# Fitting a nanobody to an alanine-rich helix

A helix with alanines on its exposed face poses an awkward chemical problem: methyl groups offer little to grip, and no charge or hydrogen bond of their own. The site considered here, on a bacterial GCN5-like N-acetyltransferase, combined such a helix with neighbouring strands bearing methionine, glutamine, arginine and tryptophan. A nanobody had to fit both kinds of surface at once.

Target sequence: MFKMHQAGEADAEAVASLFEELIGEIIERAGGTTAAAFELGESAKLCGRLLASGSYRVWLAVAEEGGEPAGFLSVHDSASLYAGGAFGIIQELYVRPAYRSHGLGRQLIEVAAAYAAAVGWKRLEVCTPPLPAFDRSLEFYKREGFEVTGGRKMKRMIQHQDL

Starting nanobody: EVQLVESGGGLVQPGGSLTLSCAASGSISSFRYKAWYRQAPGKKRELVAGILMFDVLVYADSVKGRFTISRDNAKNSVYLQMNSLRAEDTAVYYCAVWRVGREVISHWGQGTLVTVSS

Predicted structure:
Amino acid sequence: MFKMHQAGEADAEAVASLFEELIGEIIERAGGTTAAAFELGESAKLCGRLLASGSYRVWLAVAEEGGEPAGFLSVHDSASLYAGGAFGIIQELYVRPAYRSHGLGRQLIEVAAAYAAAVGWKRLEVCTPPLPAFDRSLEFYKREGFEVTGGRKMKRMIQHQDL
Amino acid sequence: EVQLVESGGGLVQPGGSLTLSCAASGSISSFRYKAWYRQAPGKKRELVAGILMFDVLVYADSVKGRFTISRDNAKNSVYLQMNSLRAEDTAVYYCAVWRVGREVISHWGQGTLVTVSS
Repeated sequence: MFKMHQAGEADAEAVASLFEELIGEIIERAGGTTAAAFELGESAKLCGRLLASGSYRVWLAVAEEGGEPAGFLSVHDSASLYAGGAFGIIQELYVRPAYRSHGLGRQLIEVAAAYAAAVGWKRLEVCTPPLPAFDRSLEFYKREGFEVTGGRKMKRMIQHQDL
Repeated sequence: EVQLVESGGGLVQPGGSLTLSCAASGSISSFRYKAWYRQAPGKKRELVAGILMFDVLVYADSVKGRFTISRDNAKNSVYLQMNSLRAEDTAVYYCAVWRVGREVISHWGQGTLVTVSS
């Protein structure tokens, strides 16, 4: 059994630790080159700033026995004409291996969907980690009612004129 | 059919506290979602606090740390404890419950006015 709550700044270290586990799993399974421009470290400090900003919303799950962090889902709001206005984007979803196959991922998705309905978001969007290494994540999202849209997520790094 | 009646609103000074109550005419246990919304003059209704499935609590960023939502299923009631009130909390507060199946089924109260003023 799990307890879930909306994370606050006091939860930043727990969330950051789970995030680092997720990234480590992605790097290991997808070949180790996926985060070339991503700087690890200071994750807890950044997480605290994002939680304080109000634009990065997290549900943190803890095990009822022992109270250890078990998983999290993060989401932020977005807007587009194609979505008919406001919608939500799931940025991270991670469940520690020891707690998998207990329905926690589905429960986290259900909380996000309920929140979306409560605030008037028309849909939730998510990108899978790299395929085919994470085909099980794709299958999971399909079972949870997500549809593949066919687009590709692309990035371009922007240099800052930092002095 | 369920009717919701809010109470506990009123005039309060900044920094004060109020407890809002929402009494249902019947059982609300089948409604998995319970929430308080508010609407200030000239603004759209916004979510203040909610109890989602699995008893997950959510709060608007503007009230986080100051407001607490709770429920008492035996009394068919939902509560909103409001502390450290500010002028921007002035609004009509509405209780709502809903469930989702083939269609969304929801019930709303009539609202209770909270005025925060010096």

All structures and binding outcomes below were predicted by a computer model, and none was measured. Residues are numbered sequentially along each chain, not by an antibody scheme.

In the starting model, the nanobody's CDR2 spanned the helix and strands, while its Tyr33 in CDR1 and Trp98 in CDR3 met the helix alanines. From the framework, Tyr37 hydrogen-bonded to the backbone of target Ala118, Leu47 lay against target Ala118 and Val119, and Asp61 formed a salt bridge with target Arg57. Each round mutated the best design so far, the incumbent, and was compared with it.

## Round 1: V56T

Val56 in the binder's CDR2 rested against target Met4 and Val111. Changing it to threonine had a strongly negative predicted effect, and the starting design stayed. The variant could not be placed reliably on the target. Threonine has nearly the shape of valine but swaps a methyl for a hydroxyl, so the likely cost was burying a polar group among nonpolar neighbours.

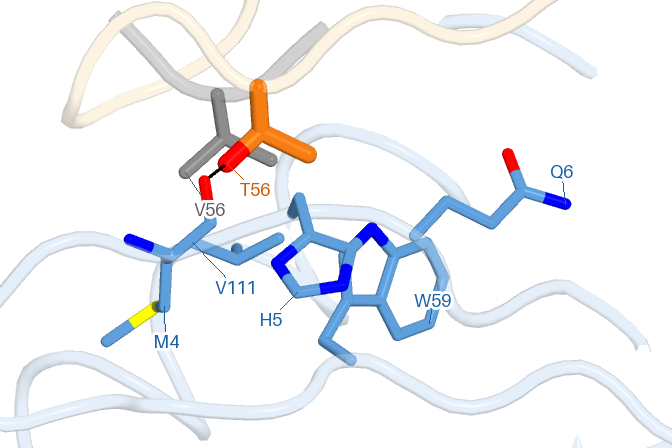
V56T near target Met4, Trp59 and Val111, with the old side chain in gray, the new one in orange and target residues in blue. Here and below, any dashes link polar atoms that lie close in one sampled model; the text goes by what most predictions agree on, which may be fewer bonds.

## Round 2: L52T and F54N

Two CDR2 residues became smaller and more polar: Leu52, which touched target Ala114 and Tyr115, and Phe54, which touched target Met4 and Gln107. The predicted effect was large and negative, and the pair was dropped. No dependable binding geometry emerged. Lost hydrophobic surface was a plausible cause, though neither mutation could be blamed alone.

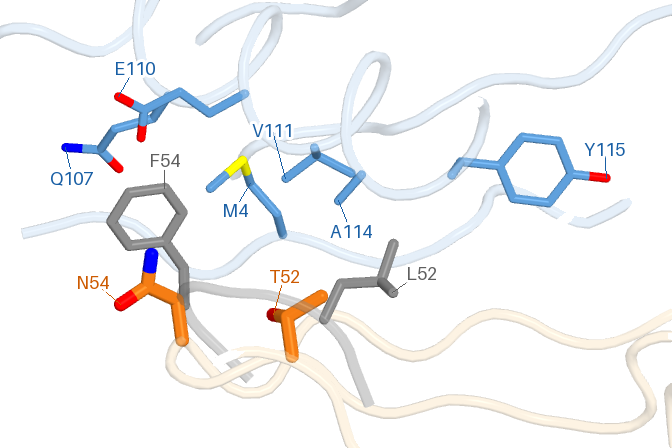
L52T and F54N, overlaid on the earlier design's pose, with target Met4, Gln107, Ala114 and Tyr115.

## Round 3: Y59R

The binder's Tyr59, in CDR2, hydrogen-bonded through its backbone to target Arg57. With arginine there, the predicted effect was negative, so tyrosine stayed. The variant's position was uncertain, and the old contact did not explain the result, since arginine has the same backbone groups.

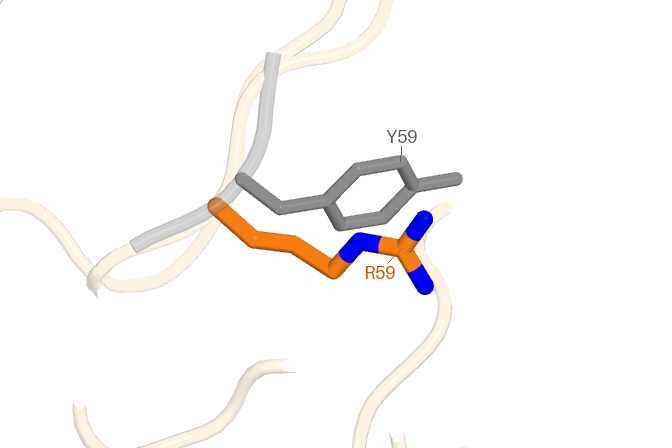
Y59R, with no target residue close enough to be drawn.

## Round 4: V58T and Y59N

This round put threonine in place of CDR2 Val58, which lay against target Trp59 and Tyr115, and asparagine in place of binder Tyr59, the backbone partner of target Arg57. The prediction was negative, leaving the incumbent in place. New contacts could not be assigned with confidence. A hydroxyl may have suited the two aromatic rings less well than a methyl, but the asparagine could also have contributed.

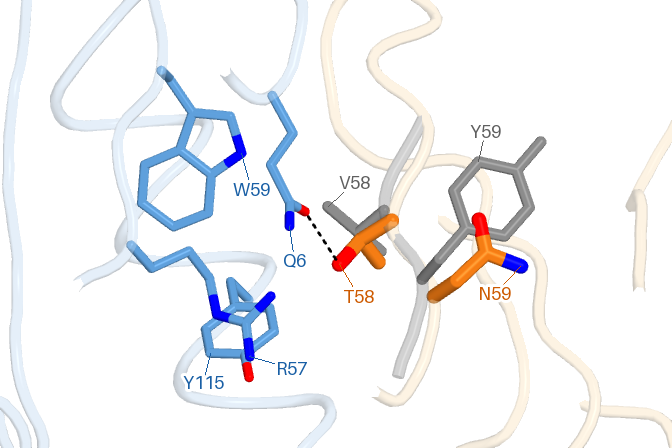
V58T and Y59N beside target Gln6, Arg57, Trp59 and Tyr115.

## Round 5: S106F

Ser106 in CDR3, which had no lasting contact with the target, became phenylalanine. The predicted effect was strongly positive, and the variant became the incumbent.

The new ring settled against target Ala117. Binder Val104 also reached that alanine, and binder Trp98 gained a hydrogen bond to the backbone of target Ala114. Elsewhere, binder Val58, Tyr59 and Asp61 lost their respective contacts with target Trp59, Arg57 and Gly54. Covering more of the helix apparently outweighed those losses, perhaps because a broad ring can shield an exposed methyl from water as serine cannot.

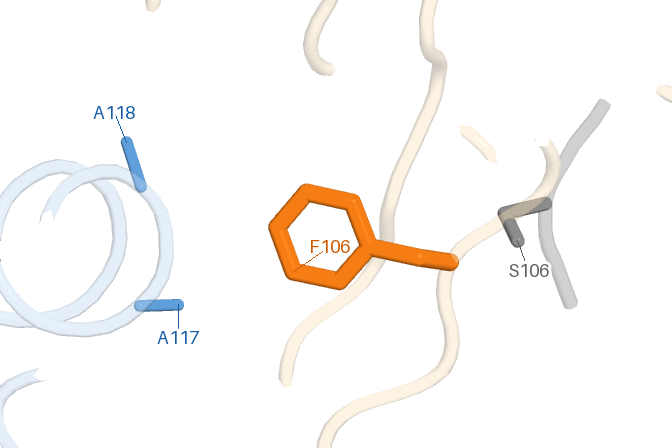
S106F with target Ala117 and Ala118.

## Round 6: Y33F and Y59S

Binder Tyr33, against target Ala114, lost its hydroxyl, while binder Tyr59, now without a steady partner, shrank to serine. Together they had a strongly negative predicted effect and were discarded. Phe33 still met target Ala114 and Ser59 grazed target Arg57, but binder Trp98 lost its hydrogen bond to the helix. These modest changes did not readily account for so large a drop.

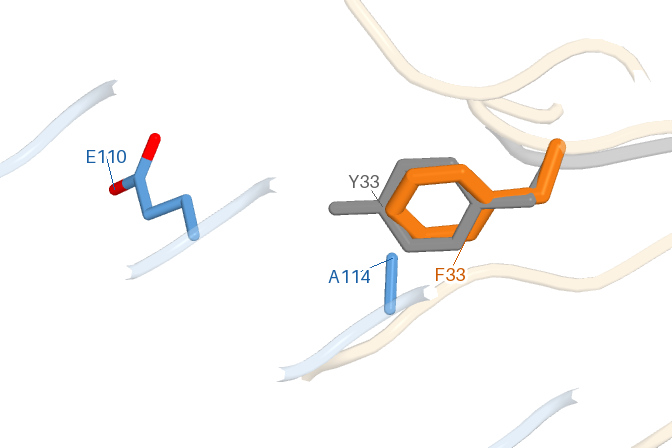
Y33F with target Glu110 and Ala114.

## Round 7: M53V and V100M

In the incumbent, CDR2 Met53 touched target Glu110 and Val111, and CDR3 Val100 touched target Ala113. Exchanging their residue types gave a positive predicted effect, and both mutations were carried forward.

Val53 kept the same partners, while Met100 stretched across target Ala113, Ala114 and Ala117. Binder Phe54 gained contact with target Glu110, although binder Trp98 lost its hydrogen bond and binder Phe106 slipped off target Ala117. Methionine's long, flexible chain plausibly followed the shallow surface better than valine, but its contribution was not isolated.

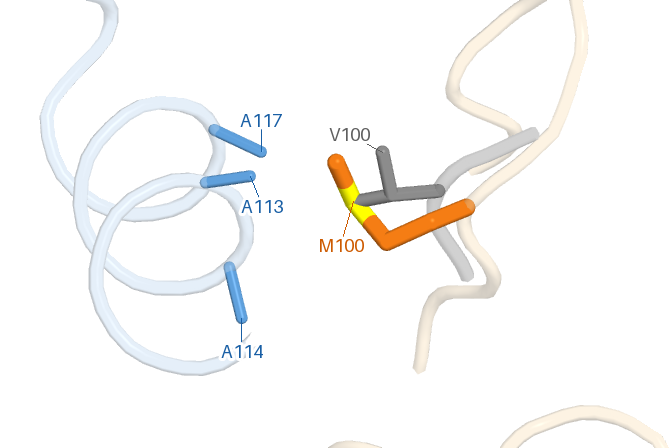
V100M with target Ala113, Ala114 and Ala117.

## Round 8: L52W and Y59D

Tryptophan replaced binder Leu52, which sat on target Ala114 and Tyr115, and aspartate replaced binder Tyr59, which only brushed target Arg57. The predicted effect was sharply negative, and neither was kept.

Trp52 met target Val111, Ala114, Tyr115 and Ala118 and hydrogen-bonded to the Val111 backbone, while Asp59 skimmed target Gln6 and Arg57. Binder Tyr33 gained a hydrogen bond to target Glu110, and binder Val53 lost target Val111. Added contacts need not mean a better fit: the indole may have crowded its neighbours, or the new charge may have been poorly accommodated.

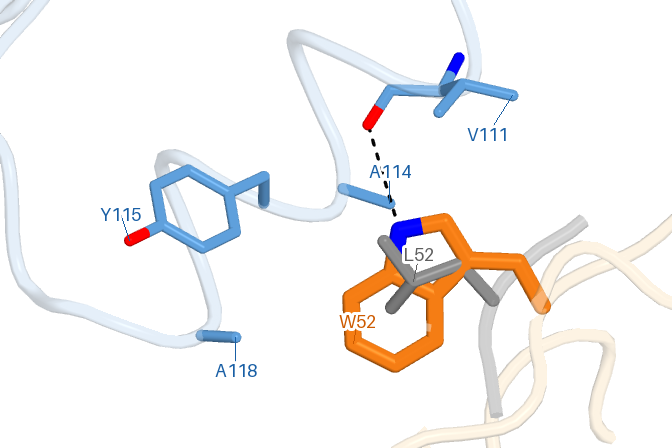
L52W with target Val111, Ala114, Tyr115 and Ala118.

## Round 9: L52G and F54I

Binder Leu52, over target Ala114 and Tyr115, became glycine, and binder Phe54, by now touching target Met4, Gln107, Glu110 and Val111, became isoleucine. A large negative effect was predicted, so the incumbent stood. The model found no convincing arrangement for the complex. Removing a whole side chain and an aromatic ring probably hollowed out the CDR2 contact surface.

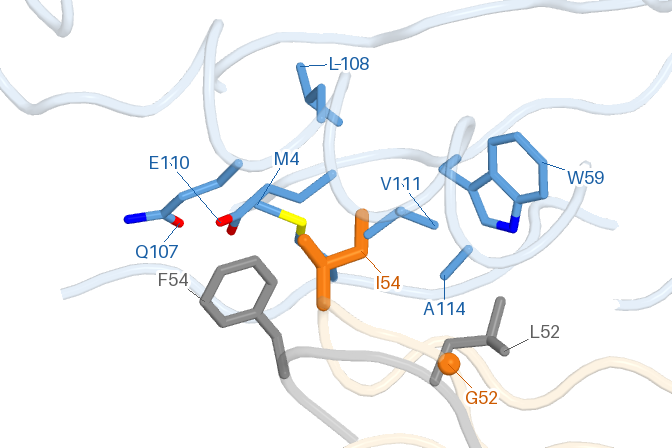
L52G and F54I, overlaid on the earlier design's pose, with target Met4, Gln107, Glu110, Val111 and Ala114.

## Round 10: W98M and V104G

In CDR3, Trp98 covered target Ala118 and Val104 covered target Ala117. Reducing them to methionine and glycine had a negative predicted effect, and the pair was set aside.

Met98 shifted to target Ala117, and Gly104 made no stable contact. Binder Tyr33 moved from target Ala114 to Ala118, while binder Leu47 and Phe54 lost target Ala118 and Val111, respectively. The result suggested that CDR3 had to supply bulk where the target offered little.

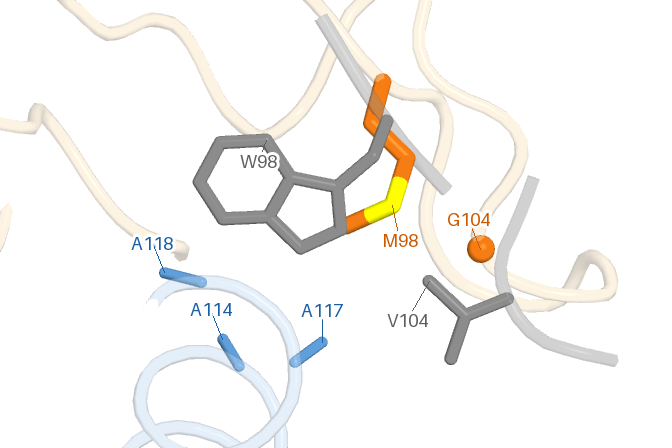
W98M and V104G with target Ala114, Ala117 and Ala118.

## Round 11: Y33N and F54Y

Binder Tyr33, on target Ala114, became asparagine, and binder Phe54, among target Met4, Gln107, Glu110 and Val111, became tyrosine. The predicted effect was positive, making this the new incumbent.

Asn33 only just reached target Ala114. Tyr54 gave up target Val111, kept its other partners and hydrogen-bonded to target Glu110, and binder Phe106 returned to target Ala117. Either the new hydrogen bond or the room freed at binder position 33 could have helped.

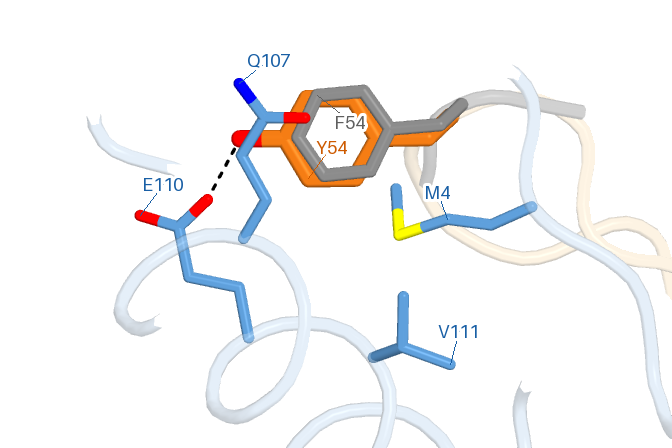
F54Y with target Met4, Gln107, Glu110 and Val111.

## Round 12: Y54F

This mutation removed the hydroxyl from binder Tyr54, the hydrogen-bond partner of target Glu110. The predicted effect was neutral, and tyrosine was retained. Phe54 lost the bond but regained target Val111. Because this variant still carried Asn33, the previous gain probably owed more to Y33N. An exposed hydrogen bond often adds little, since both partners must give up water to form it.

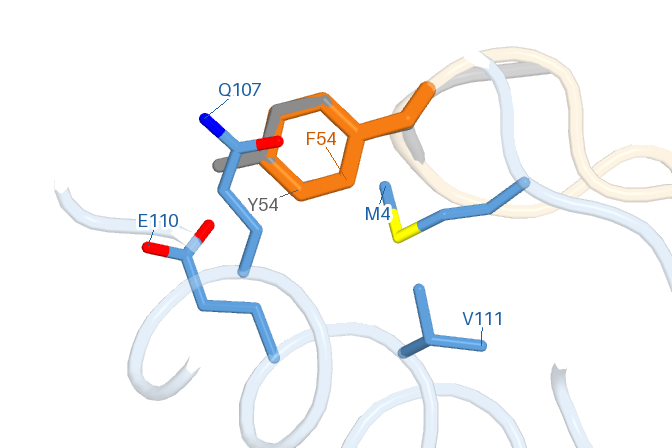
Y54F with target Met4, Gln107, Glu110 and Val111.

## Round 13: L57Y

Leu57 in CDR2 made only glancing contact with target Gln6. Tyrosine left the prediction essentially unchanged and was not adopted. It touched the same glutamine just as lightly, while binder Val58 lost target Tyr115. The mutated side chain seemed too peripheral to matter much.

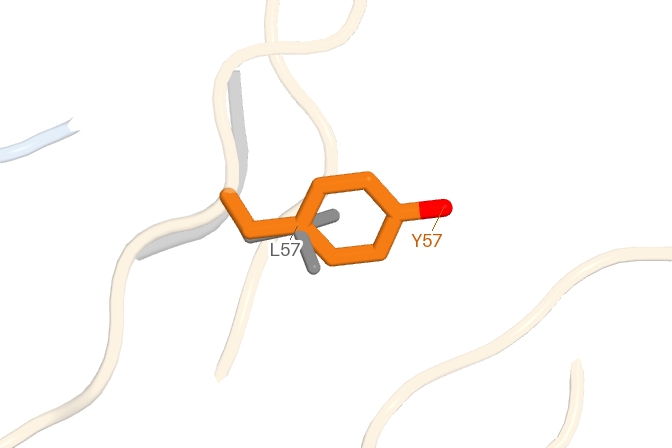
L57Y, with no target residue near enough to appear.

## Round 14: Y54W

Tryptophan replaced binder Tyr54, which lay against target Met4, Gln107 and Glu110. No appreciable effect was predicted, and the incumbent remained. Trp54 rested on the methionine and glutamine and still hydrogen-bonded to the glutamate. With phenylalanine, tyrosine and tryptophan ranking alike, an aromatic face appeared sufficient here.

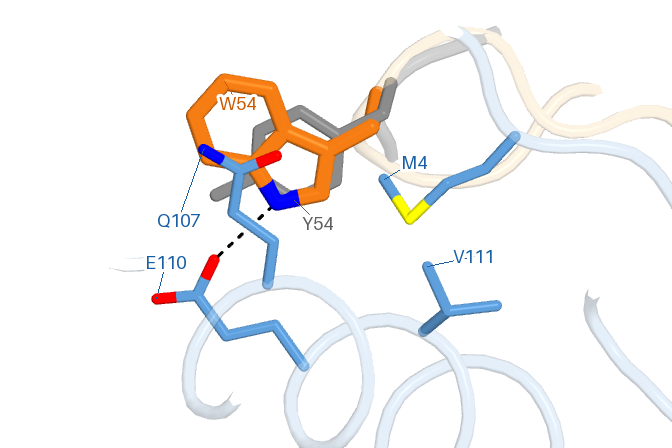
Y54W with target Met4, Gln107, Glu110 and Val111.

## Round 15: V56A and Y59L

Binder Val56, touching target Met4, Trp59 and Val111, was trimmed to alanine, and binder Tyr59, at the edge of target Arg57, became leucine. The predicted effect was about nil, so neither was carried forward.

Ala56 kept only target Val111, and the Leu59 backbone hydrogen-bonded to target Gln6. Binder Leu47 reached target Tyr115, and new hydrogen bonds joined the binder's Leu57 backbone to target Trp59 and its Trp98 to the target's Ala114 backbone. These gains may have offset the lost packing. Set beside V56T, the result hinted that this position tolerated shrinkage better than polarity.

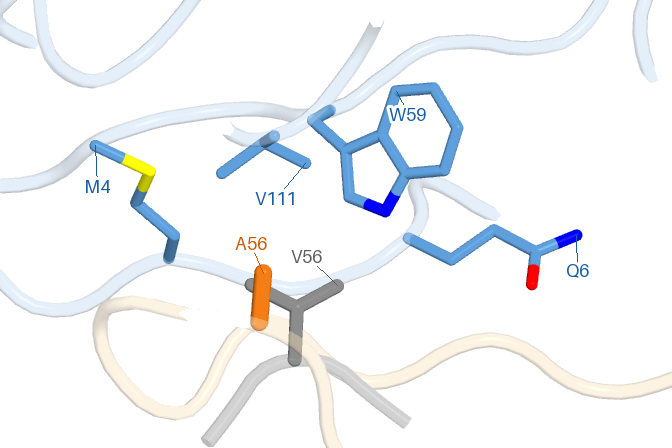
V56A with target Met4, Gln6, Trp59 and Val111.

## Round 16: Y59W and W98Y

The binder's Tyr59, lightly touching target Arg57, and Trp98, on target Ala118, traded ring types. The variant was predicted to be level with the incumbent, which stayed. Binder Trp59 lay against target Gln6, and Tyr98 covered target Ala117 and Ala118 while hydrogen-bonding to the Ala114 backbone. Binder Phe106 lost its contact. One large aromatic could apparently stand in for another.

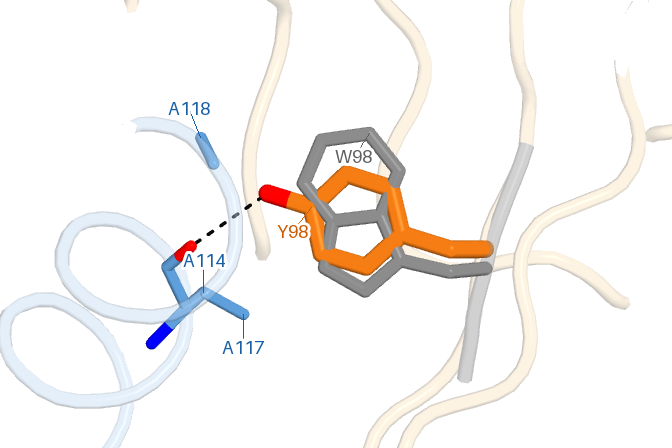
W98Y with target Ala114, Ala117 and Ala118.

## Round 17: R32K and F106L

Arg32 in CDR1, which grazed target Glu110, became lysine, and Phe106 in CDR3, on target Ala117, became leucine. The predicted effect was neutral, and the incumbent was kept. Lys32 had no consistent partner and Leu106 scarcely reached target Ala117, but binder Trp98 extended onto that alanine, possibly making up the difference.

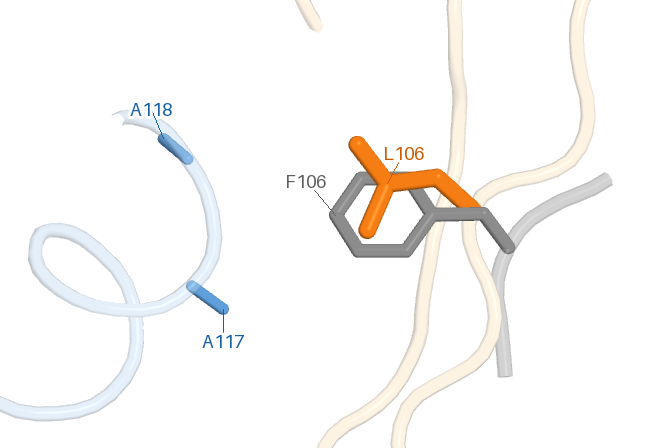
F106L with target Ala117 and Ala118.

## The resulting design

The best design overall was the round 11 variant, carrying Y33N, M53V, F54Y, V100M and S106F. Its predicted binding ranked far above that of the start, and its interface was modelled with confidence.

Final nanobody: EVQLVESGGGLVQPGGSLTLSCAASGSISSFRNKAWYRQAPGKKRELVAGILVYDVLVYADSVKGRFTISRDNAKNSVYLQMNSLRAEDTAVYYCAVWRMGREVIFHWGQGTLVTVSS

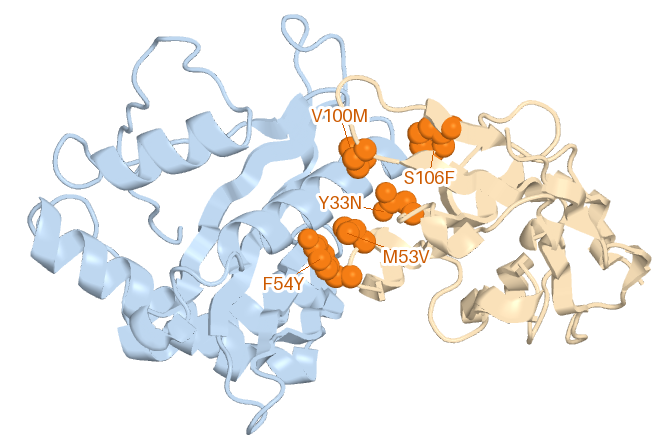
The final complex, with the target in pale blue, the binder in pale orange and side chains that differ from the start as orange spheres.

## What this target wants from a binder

The predictions favored broad nonpolar cover for target Ala113, Ala114, Ala117 and Ala118, supplied by binder Trp98, Met100 and Phe106. S106F gave the clearest evidence because it was tested alone. Framework Tyr37 and Leu47 also held target Ala118, though neither was varied. At binder position 33, the smaller asparagine appeared preferable to tyrosine.

In CDR2, the favored pattern was leucine at 52, an aromatic ring at 54 and compact nonpolar residues at 53, 56 and 58. Together these covered the patch around target Met4, Trp59, Val111 and Tyr115. The hydrogen bond to target Glu110 was dispensable.

The predictions argued against a polar side chain at binder position 56. On the weaker evidence of paired mutations, they also disfavored shrinking or greatly enlarging the binder's Leu52, removing its ring at 54, making 58 polar, or trimming 98 and 104 together. Every variant with a charged or small polar residue at binder position 59 ranked lower, whereas those with leucine or tryptophan held level, a pattern the contacts did not explain.